Side-chain changes in a nanobody modelled against a Streptomyces RidA family protein

The target was a RidA family protein from an unclassified Streptomyces. The site was a largely nonpolar helical surface, bordered by loops and charged residues.

Target sequence: MSDRITRINPRGLHETPGYHHITVVEAGRTAYLAGQCPLDEAGTVVGRGDHAAQAARVAANSLIALAAVGARPEDVVRSVIYVVSERTPVLSAVWKAFNASPLGPAFSTASTLLGVAQLGFTGQLVELDLTVALPA

Starting nanobody (VHH) sequence: QVQLQESGGGLVQAGGSLRLSCVASGRTISDDFTVWFRQAPGKERKFVAAIYLDILHYAESVKGRFTISRDNAKNTVHLQMNSLKPEDTAVYYCHSLPSGEPAHYWGKGTQVTVSS

This is the structural model for those sequences.
């Protein structure tokens, strides 16, 4: 684990389902990933109508992006998960799918999970925004 | 304990083919994010190809020439390398990232040398 990153759950805040309330990052290089979408290499949305399939594709695309900059999932210091749904069980299922994937350590950081009305690509149900503290 | 072992490297003439294998022991890697990286002397380690479930991804420099695949019965990930170029000369590493854990597993690498 990088000594640049400290994760804190202070007393007096609720117990979390895996994320930390606070992530502190020392000075260094930071990578801001574009929102990762469930697109194949041709730019086509895959897994239409299927949140789980889209979460799996977003996780794969995110892992590829991390590898491209020499980063690991545990180097993620902020994650925001966008889910097209008004139903909290759907949001919870996407959270669980991400945590069960090889991207899982990226969600121990400061994390936000949102239900949204729409995302930018037709048929898109899931998007993931990651901020990364690059290793020295 | 978990080990990844690469094999299949060697010396080949430009235009030739090699098939790399990464055999895992100590755990099943079928649900891992598995990546082939390569590192030329004095250069940074570079992404080559990745497989996760049925999702495949390739570096632009190898598209159409390399194919990544997985044999779950043998707990093995392969990299088929066709139309090899001298620029493909490097040590090739297998990397496996398990689900839900910060553990990382690396092989020791296998040398690929492509002569002109």

Residues are numbered sequentially along each chain, not by an antibody convention. All structures and effects came from comparing predicted complexes, and none was measured. Each design was made from, and compared with, the best so far, called the incumbent. Changes always refer to the binder.

Design 1. I55E and H104K were introduced together. In CDR2, I55 had rested against target R57 and A60; in CDR3, H104 had lain against target R72 and E74, hydrogen-bonding to the latter. The pair was strongly disfavored by the calculation, and no reliable binding geometry emerged. Although each new charge had an opposite charge nearby, glutamate may have suited target A60 poorly, or lysine may have been repelled by target R72.

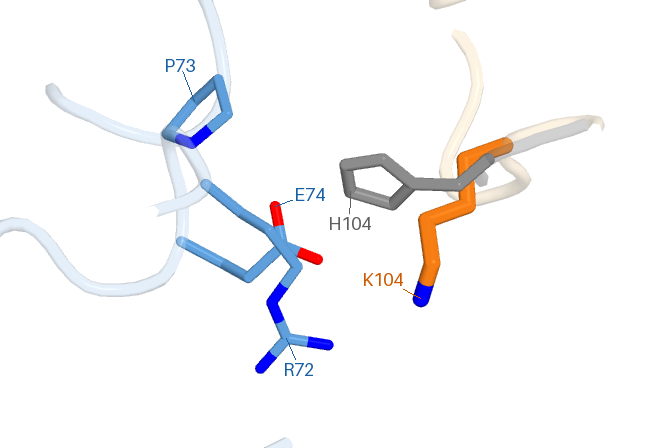
H104K, laid onto the earlier pose near target R72, P73 and E74, with the old side chain gray, the new one orange and target residues blue. Only one of the repeated predictions is pictured each time, with dashes for its possible hydrogen bonds; the discussion ignores those that don't recur across predictions.

Design 2. Y52L and I55W both altered CDR2, where Y52 had contacted target A60 and P102, and I55 had met target R57 and A60. Predicted affinity decreased sharply, and the binder could not be placed with confidence. Loss of the flat ring at 52 or crowding at 55 could have been responsible.

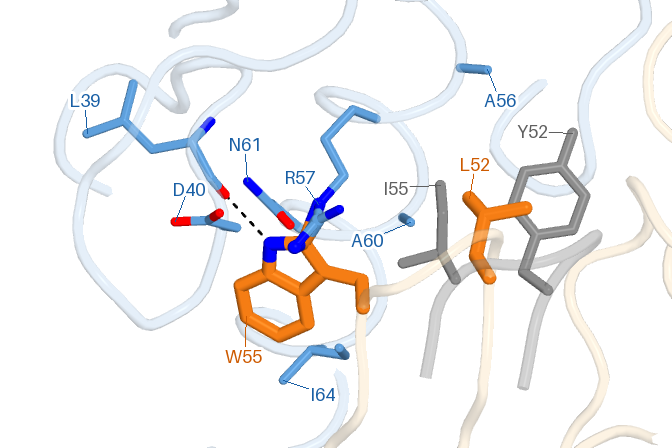
I55W and Y52L, with target residues including A56, R57, A60 and I64.

Design 3. Y52W was combined with E101K in CDR3. Y52 had covered target A60 and P102, while E101 had only grazed target P105. The calculation favored this design, which became the incumbent. W52 reached target A56, A59, A60, S101 and P102, whereas K101 stayed peripheral. Framework F47 gained contact with target I64, and binder H57 lost its contact and hydrogen bond with target E41. The broad indole plausibly suited the shallow, alanine-rich surface, although the charge reversal may also have contributed.

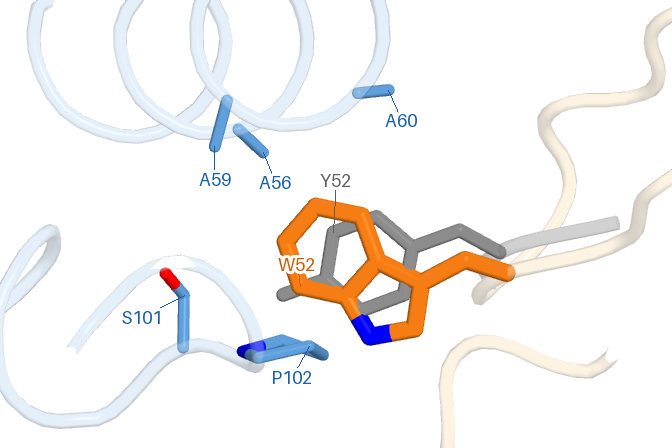
Y52W, with target A56, A59, A60, S101 and P102.

Design 4. W52L and S99F replaced the tryptophan spanning that surface and a CDR3 serine lying against target S101 and P102. They were predicted to weaken binding greatly, leaving no dependable pose. Both designs with leucine at 52 had now fared badly, consistent with a need for a ring there, but each carried another change; phenylalanine may equally have crowded the target loop.

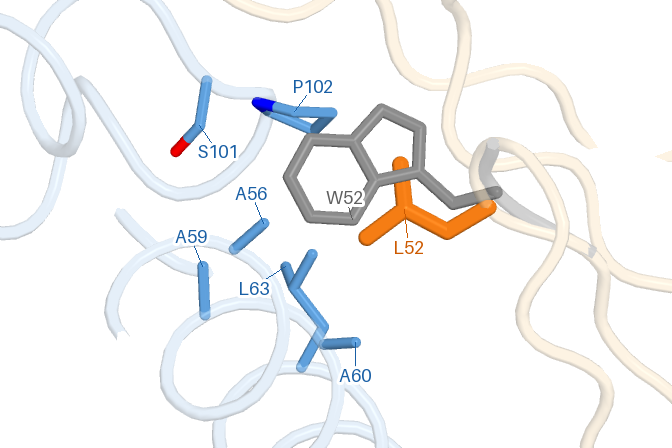
W52L, laid onto the earlier pose, with target residues including A56, A59, A60 and P102.

Design 5. P102S removed a CDR3 proline that had rested on target P105. Predicted affinity was essentially unchanged, and the proline was kept. The serine only brushed target E74 and P105. Binder H57 regained its hydrogen bond to target E41 and binder F37 met target A67, while binder F47 left target I64. These shifts may have offset one another, or simply mattered little.

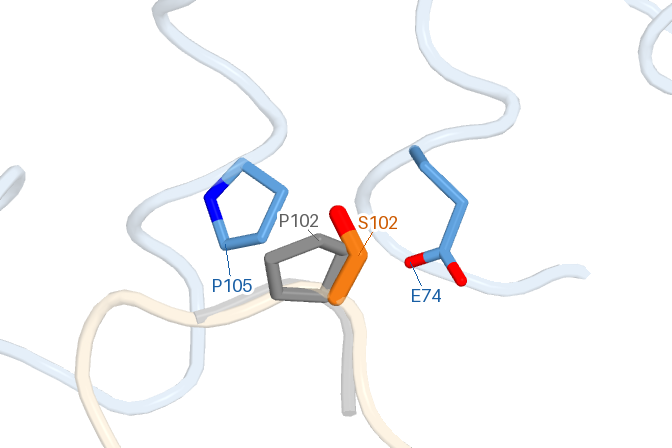
Binder P102S, with target E74 and P105.

Design 6. L97Q changed a CDR3 leucine in contact with target P73 and P102. This single change was predicted to strengthen binding and was carried forward. Q97 remained against target P73 and formed a hydrogen bond to the backbone of target P102. Proline offers a carbonyl oxygen as well as a nonpolar ring, and glutamine probably helped by donating to that oxygen while retaining some packing.

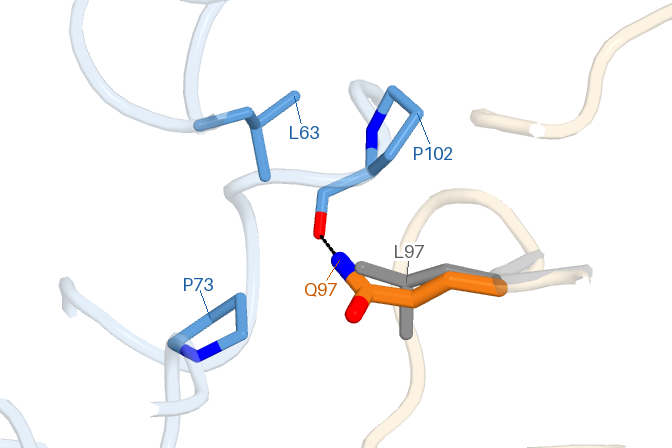
L97Q, with target L63, P73 and P102.

Design 7. S99Y and P102H were made in CDR3, where S99 had adjoined target S101 and P102, and binder P102 had met target E74 and P105. The calculation heavily disfavored the result and gave no trustworthy complex. Since the binder's proline had been replaceable by serine, a second aromatic at 99 was the likelier cause, though the larger histidine could not be excluded.

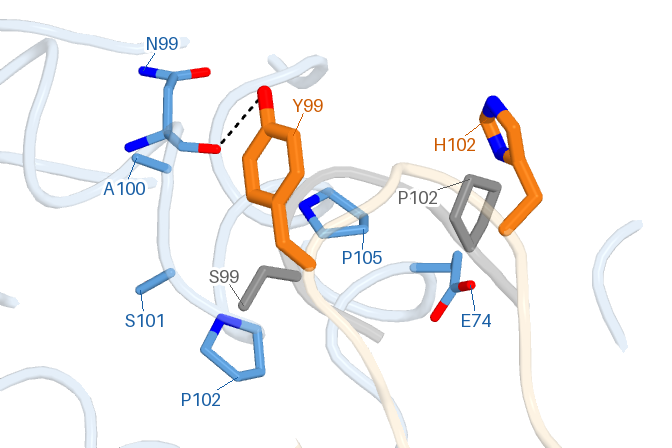
S99Y and P102H, with target residues including E74, S101, P102 and P105.

Design 8. D31T replaced a CDR1 aspartate at the fringe of target P102. The calculation was indifferent to it, and the incumbent stood. Threonine was equally marginal in its contact, suggesting that the charge here mattered little.

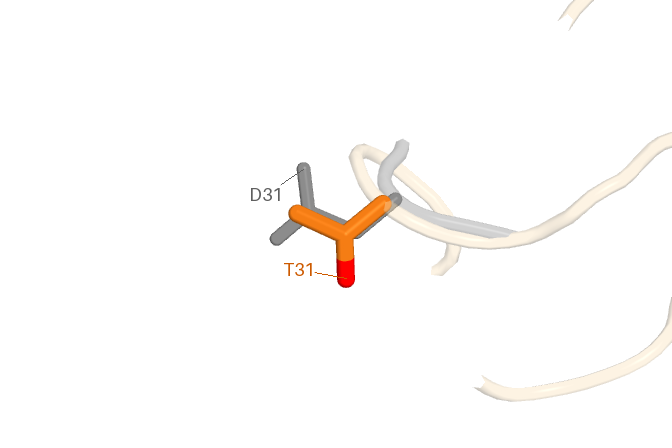
D31T, with no target residue near enough to be drawn.

Design 9. K101R exchanged basic residues at a CDR3 position that only skimmed target P105. Predicted affinity held steady, so lysine was retained. Arginine made the same faint contact and apparently found no partner for its guanidinium group.

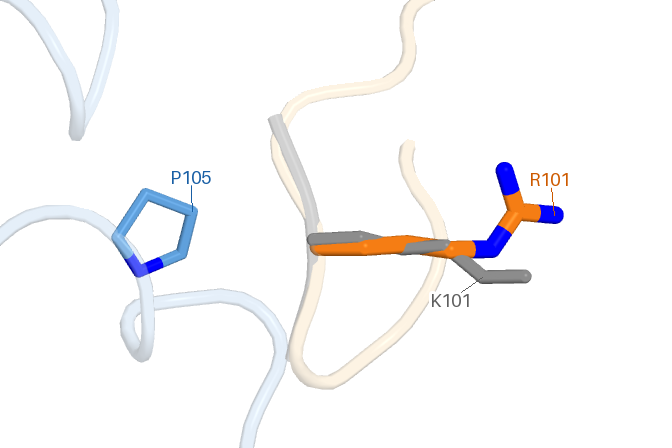
K101R, with target P105.

Design 10. F33L was paired with G100I. F33, in CDR1, had sat against target L63, I64 and P102, and G100, in CDR3, had formed a main-chain hydrogen bond with the backbone of target S101. A large decrease in predicted affinity followed, with no well-defined pose. Leucine may have underfilled the hydrophobic patch, or branched isoleucine may have prevented the close approach of the backbones.

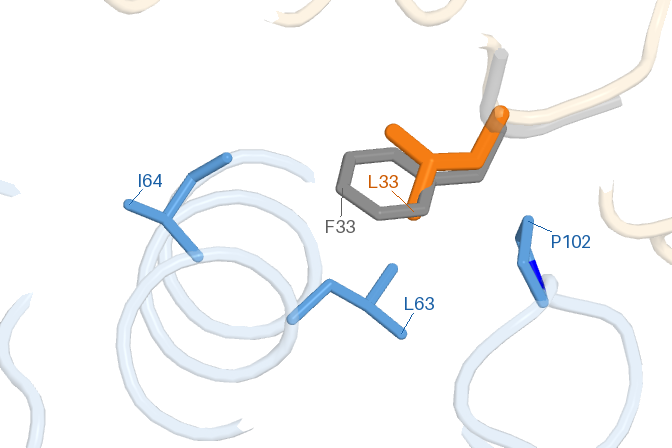
F33L, with target L63, I64 and P102.

Design 11. D32I changed a CDR1 aspartate that made only glancing contact with target P102. It was predicted to weaken binding substantially. I32 had no persistent contact with the target, and the contacts did not explain so large an effect. The aspartate may instead have shaped the loop that presents binder F33.

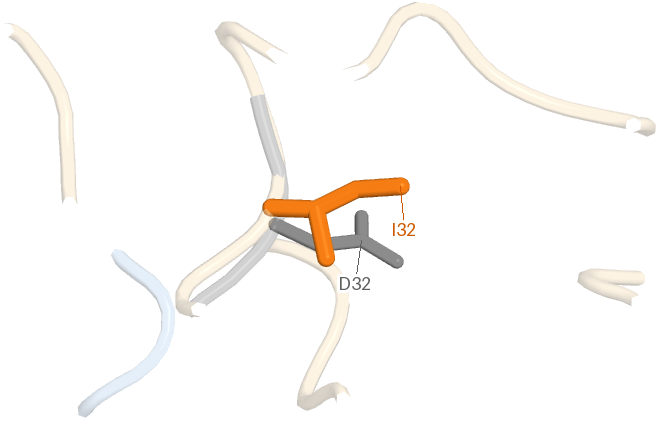
D32I, with no target residue near enough to be drawn.

Design 12. D31T, H57G and S99N were combined. D31 had grazed target P102, H57 in CDR2 had leaned on target I64, and S99 had adjoined target S101 and P102. Predicted affinity increased, and all three changes passed into the new incumbent. T31 and N99 kept their predecessors' contacts, while G57 scarcely reached target I64. Binder F33 gained target A67, and binder F47 gained target A67 and A68. Removing the histidine may have let these rings settle against the helix. D31T had been neutral alone, but neither of the other changes was isolated.

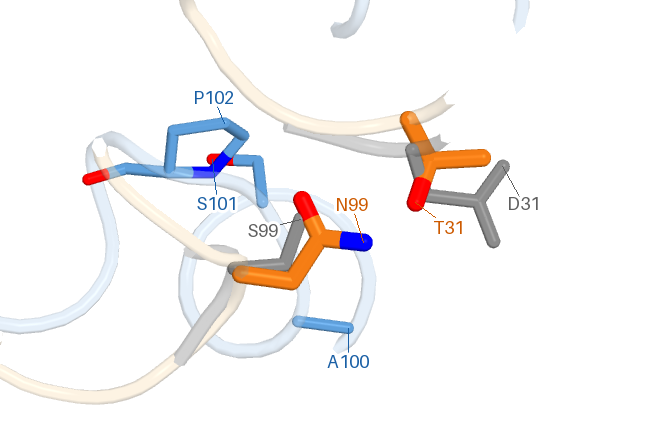
S99N and D31T, with target A100, S101 and P102.

Design 13. G57L, Q97V and K101L came next. G57 and K101 had been marginal to target I64 and P105, respectively, while Q97 had contacted target P73 and hydrogen-bonded to the backbone of target P102. The set was markedly disfavored by the calculation. L57 pressed against target A60 and I64, V97 touched target P102 without the hydrogen bond, and L101 remained peripheral. Despite new contacts elsewhere, including binder F37 with target A67, the contacts that binder F33 and F47 had gained in design 12 disappeared. Renewed bulk at 57 and the missing hydrogen bond were both plausible causes.

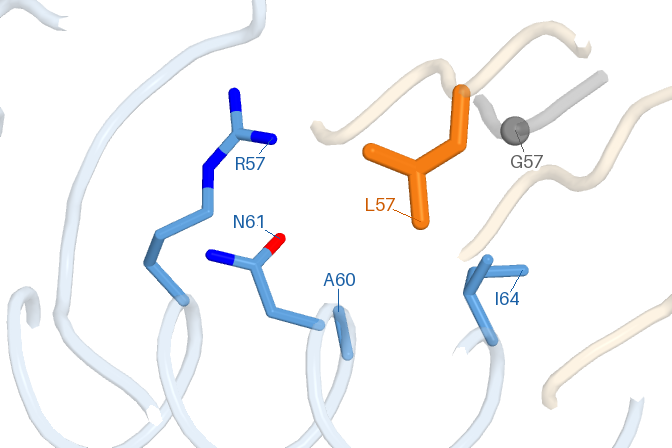
G57L, with target R57, A60, N61 and I64.

Design 14. L56T altered a CDR2 leucine at the edge of target I64. No appreciable difference in binding was predicted, and the change was not adopted. Threonine was just as peripheral, so a hydrophobic side chain seemed unnecessary here.

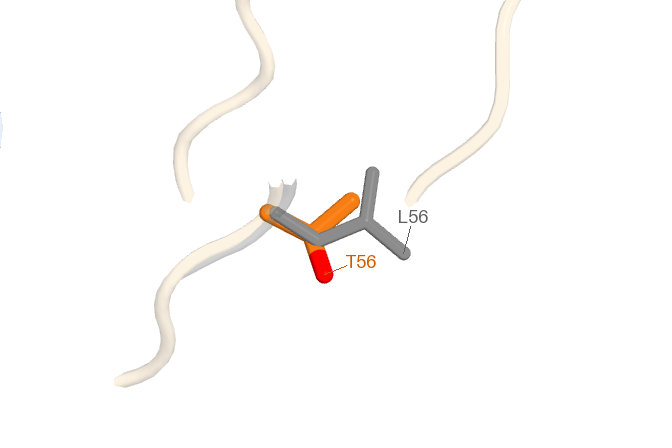
L56T, with no target residue near enough to be drawn.

Design 15. L56T was joined by P102S, replacing the leucine bordering target I64 and the proline resting on target P105. Predicted affinity stayed level with the incumbent, which was kept. T56 brushed target I64, S102 brushed target E74 and P105, and binder V35 gained contact with target A67. Two separately neutral changes thus remained neutral together.

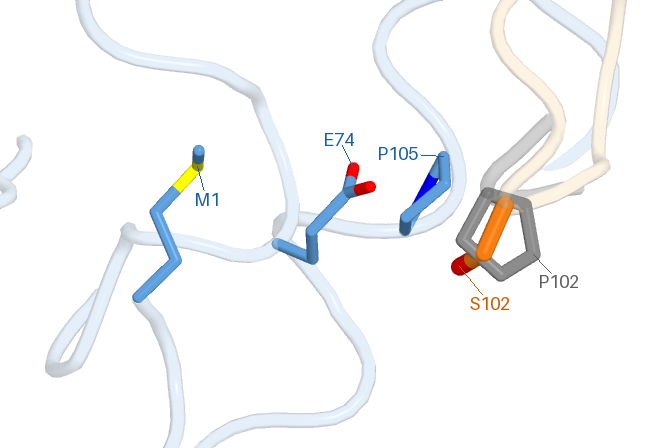
Binder P102S, with target M1, E74 and P105.

Design 16. F33Y accompanied N99T. F33 had contacted target L63, I64, A67 and P102, and binder N99 had adjoined target S101 and P102. The pair was predicted to weaken binding considerably. Y33 hydrogen-bonded to the backbone of target L63 but lost target I64 and A67, while T99 kept the same neighbors. Binder F37 gained target A67, but binder F47 lost target A68, and the salt bridge from framework K63 to target E41 broke. The added hydroxyl may have displaced the ring from its nonpolar seat, although an effect of threonine was not ruled out.

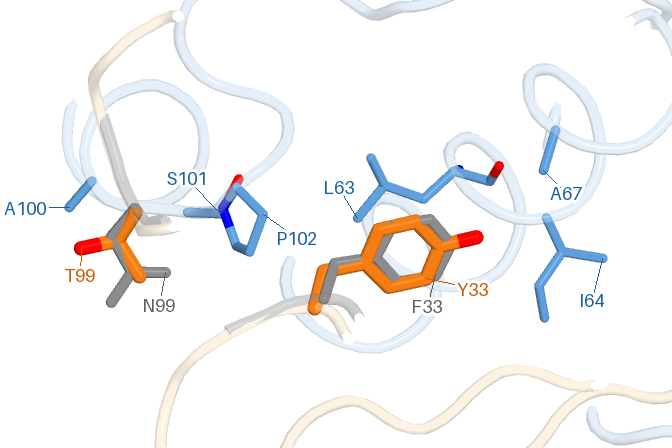
F33Y and N99T, with target residues including L63, I64, A67, S101 and P102.

Design 12 was the best overall. It carried D31T, Y52W, H57G, L97Q, S99N and E101K, had a confidently modelled interface, and was strongly favored over the start by the calculation.

Final nanobody sequence: QVQLQESGGGLVQAGGSLRLSCVASGRTISTDFTVWFRQAPGKERKFVAAIWLDILGYAESVKGRFTISRDNAKNTVHLQMNSLKPEDTAVYYCHSQPNGKPAHYWGKGTQVTVSS

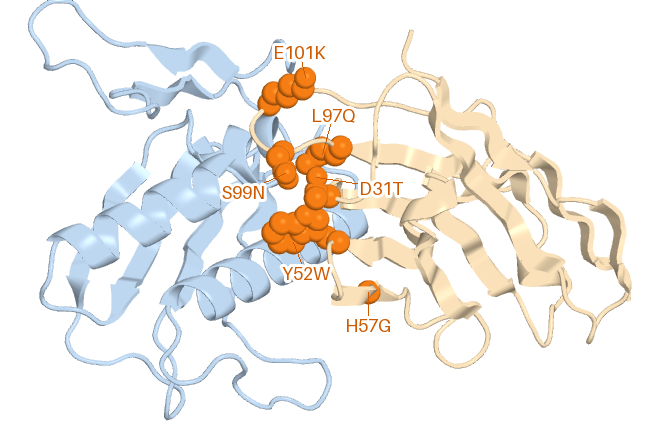
The final complex, with the target pale blue, the binder pale orange and side chains differing from the start as orange spheres.

Against this target, the predictions favored aromatic cover of the nonpolar helix: binder W52 over target A56, A59 and A60, and binder F33 and F47 over the stretch from target L63 to A68. Binder I55 extended this patch, possibly aided by a minimal residue at binder 57. Along the target loop, they favored a hydrogen-bond donor, binder Q97, for the backbone of target P102, with a compact polar residue at binder 99 and glycine at binder 100 beside target S101. At the rim, binder K63 paired with target E41, and binder H104 with target E74.

Binder positions 31, 56, 101 and 102 tolerated the conservative or small polar replacements tried alone, whereas D32I was strongly disfavored despite minimal contact. The predictions also argued against leucine at binder 52, aromatics at 99, and the replacements tried for binder F33, I55, G100 and H104, although these cautions rested on combined changes.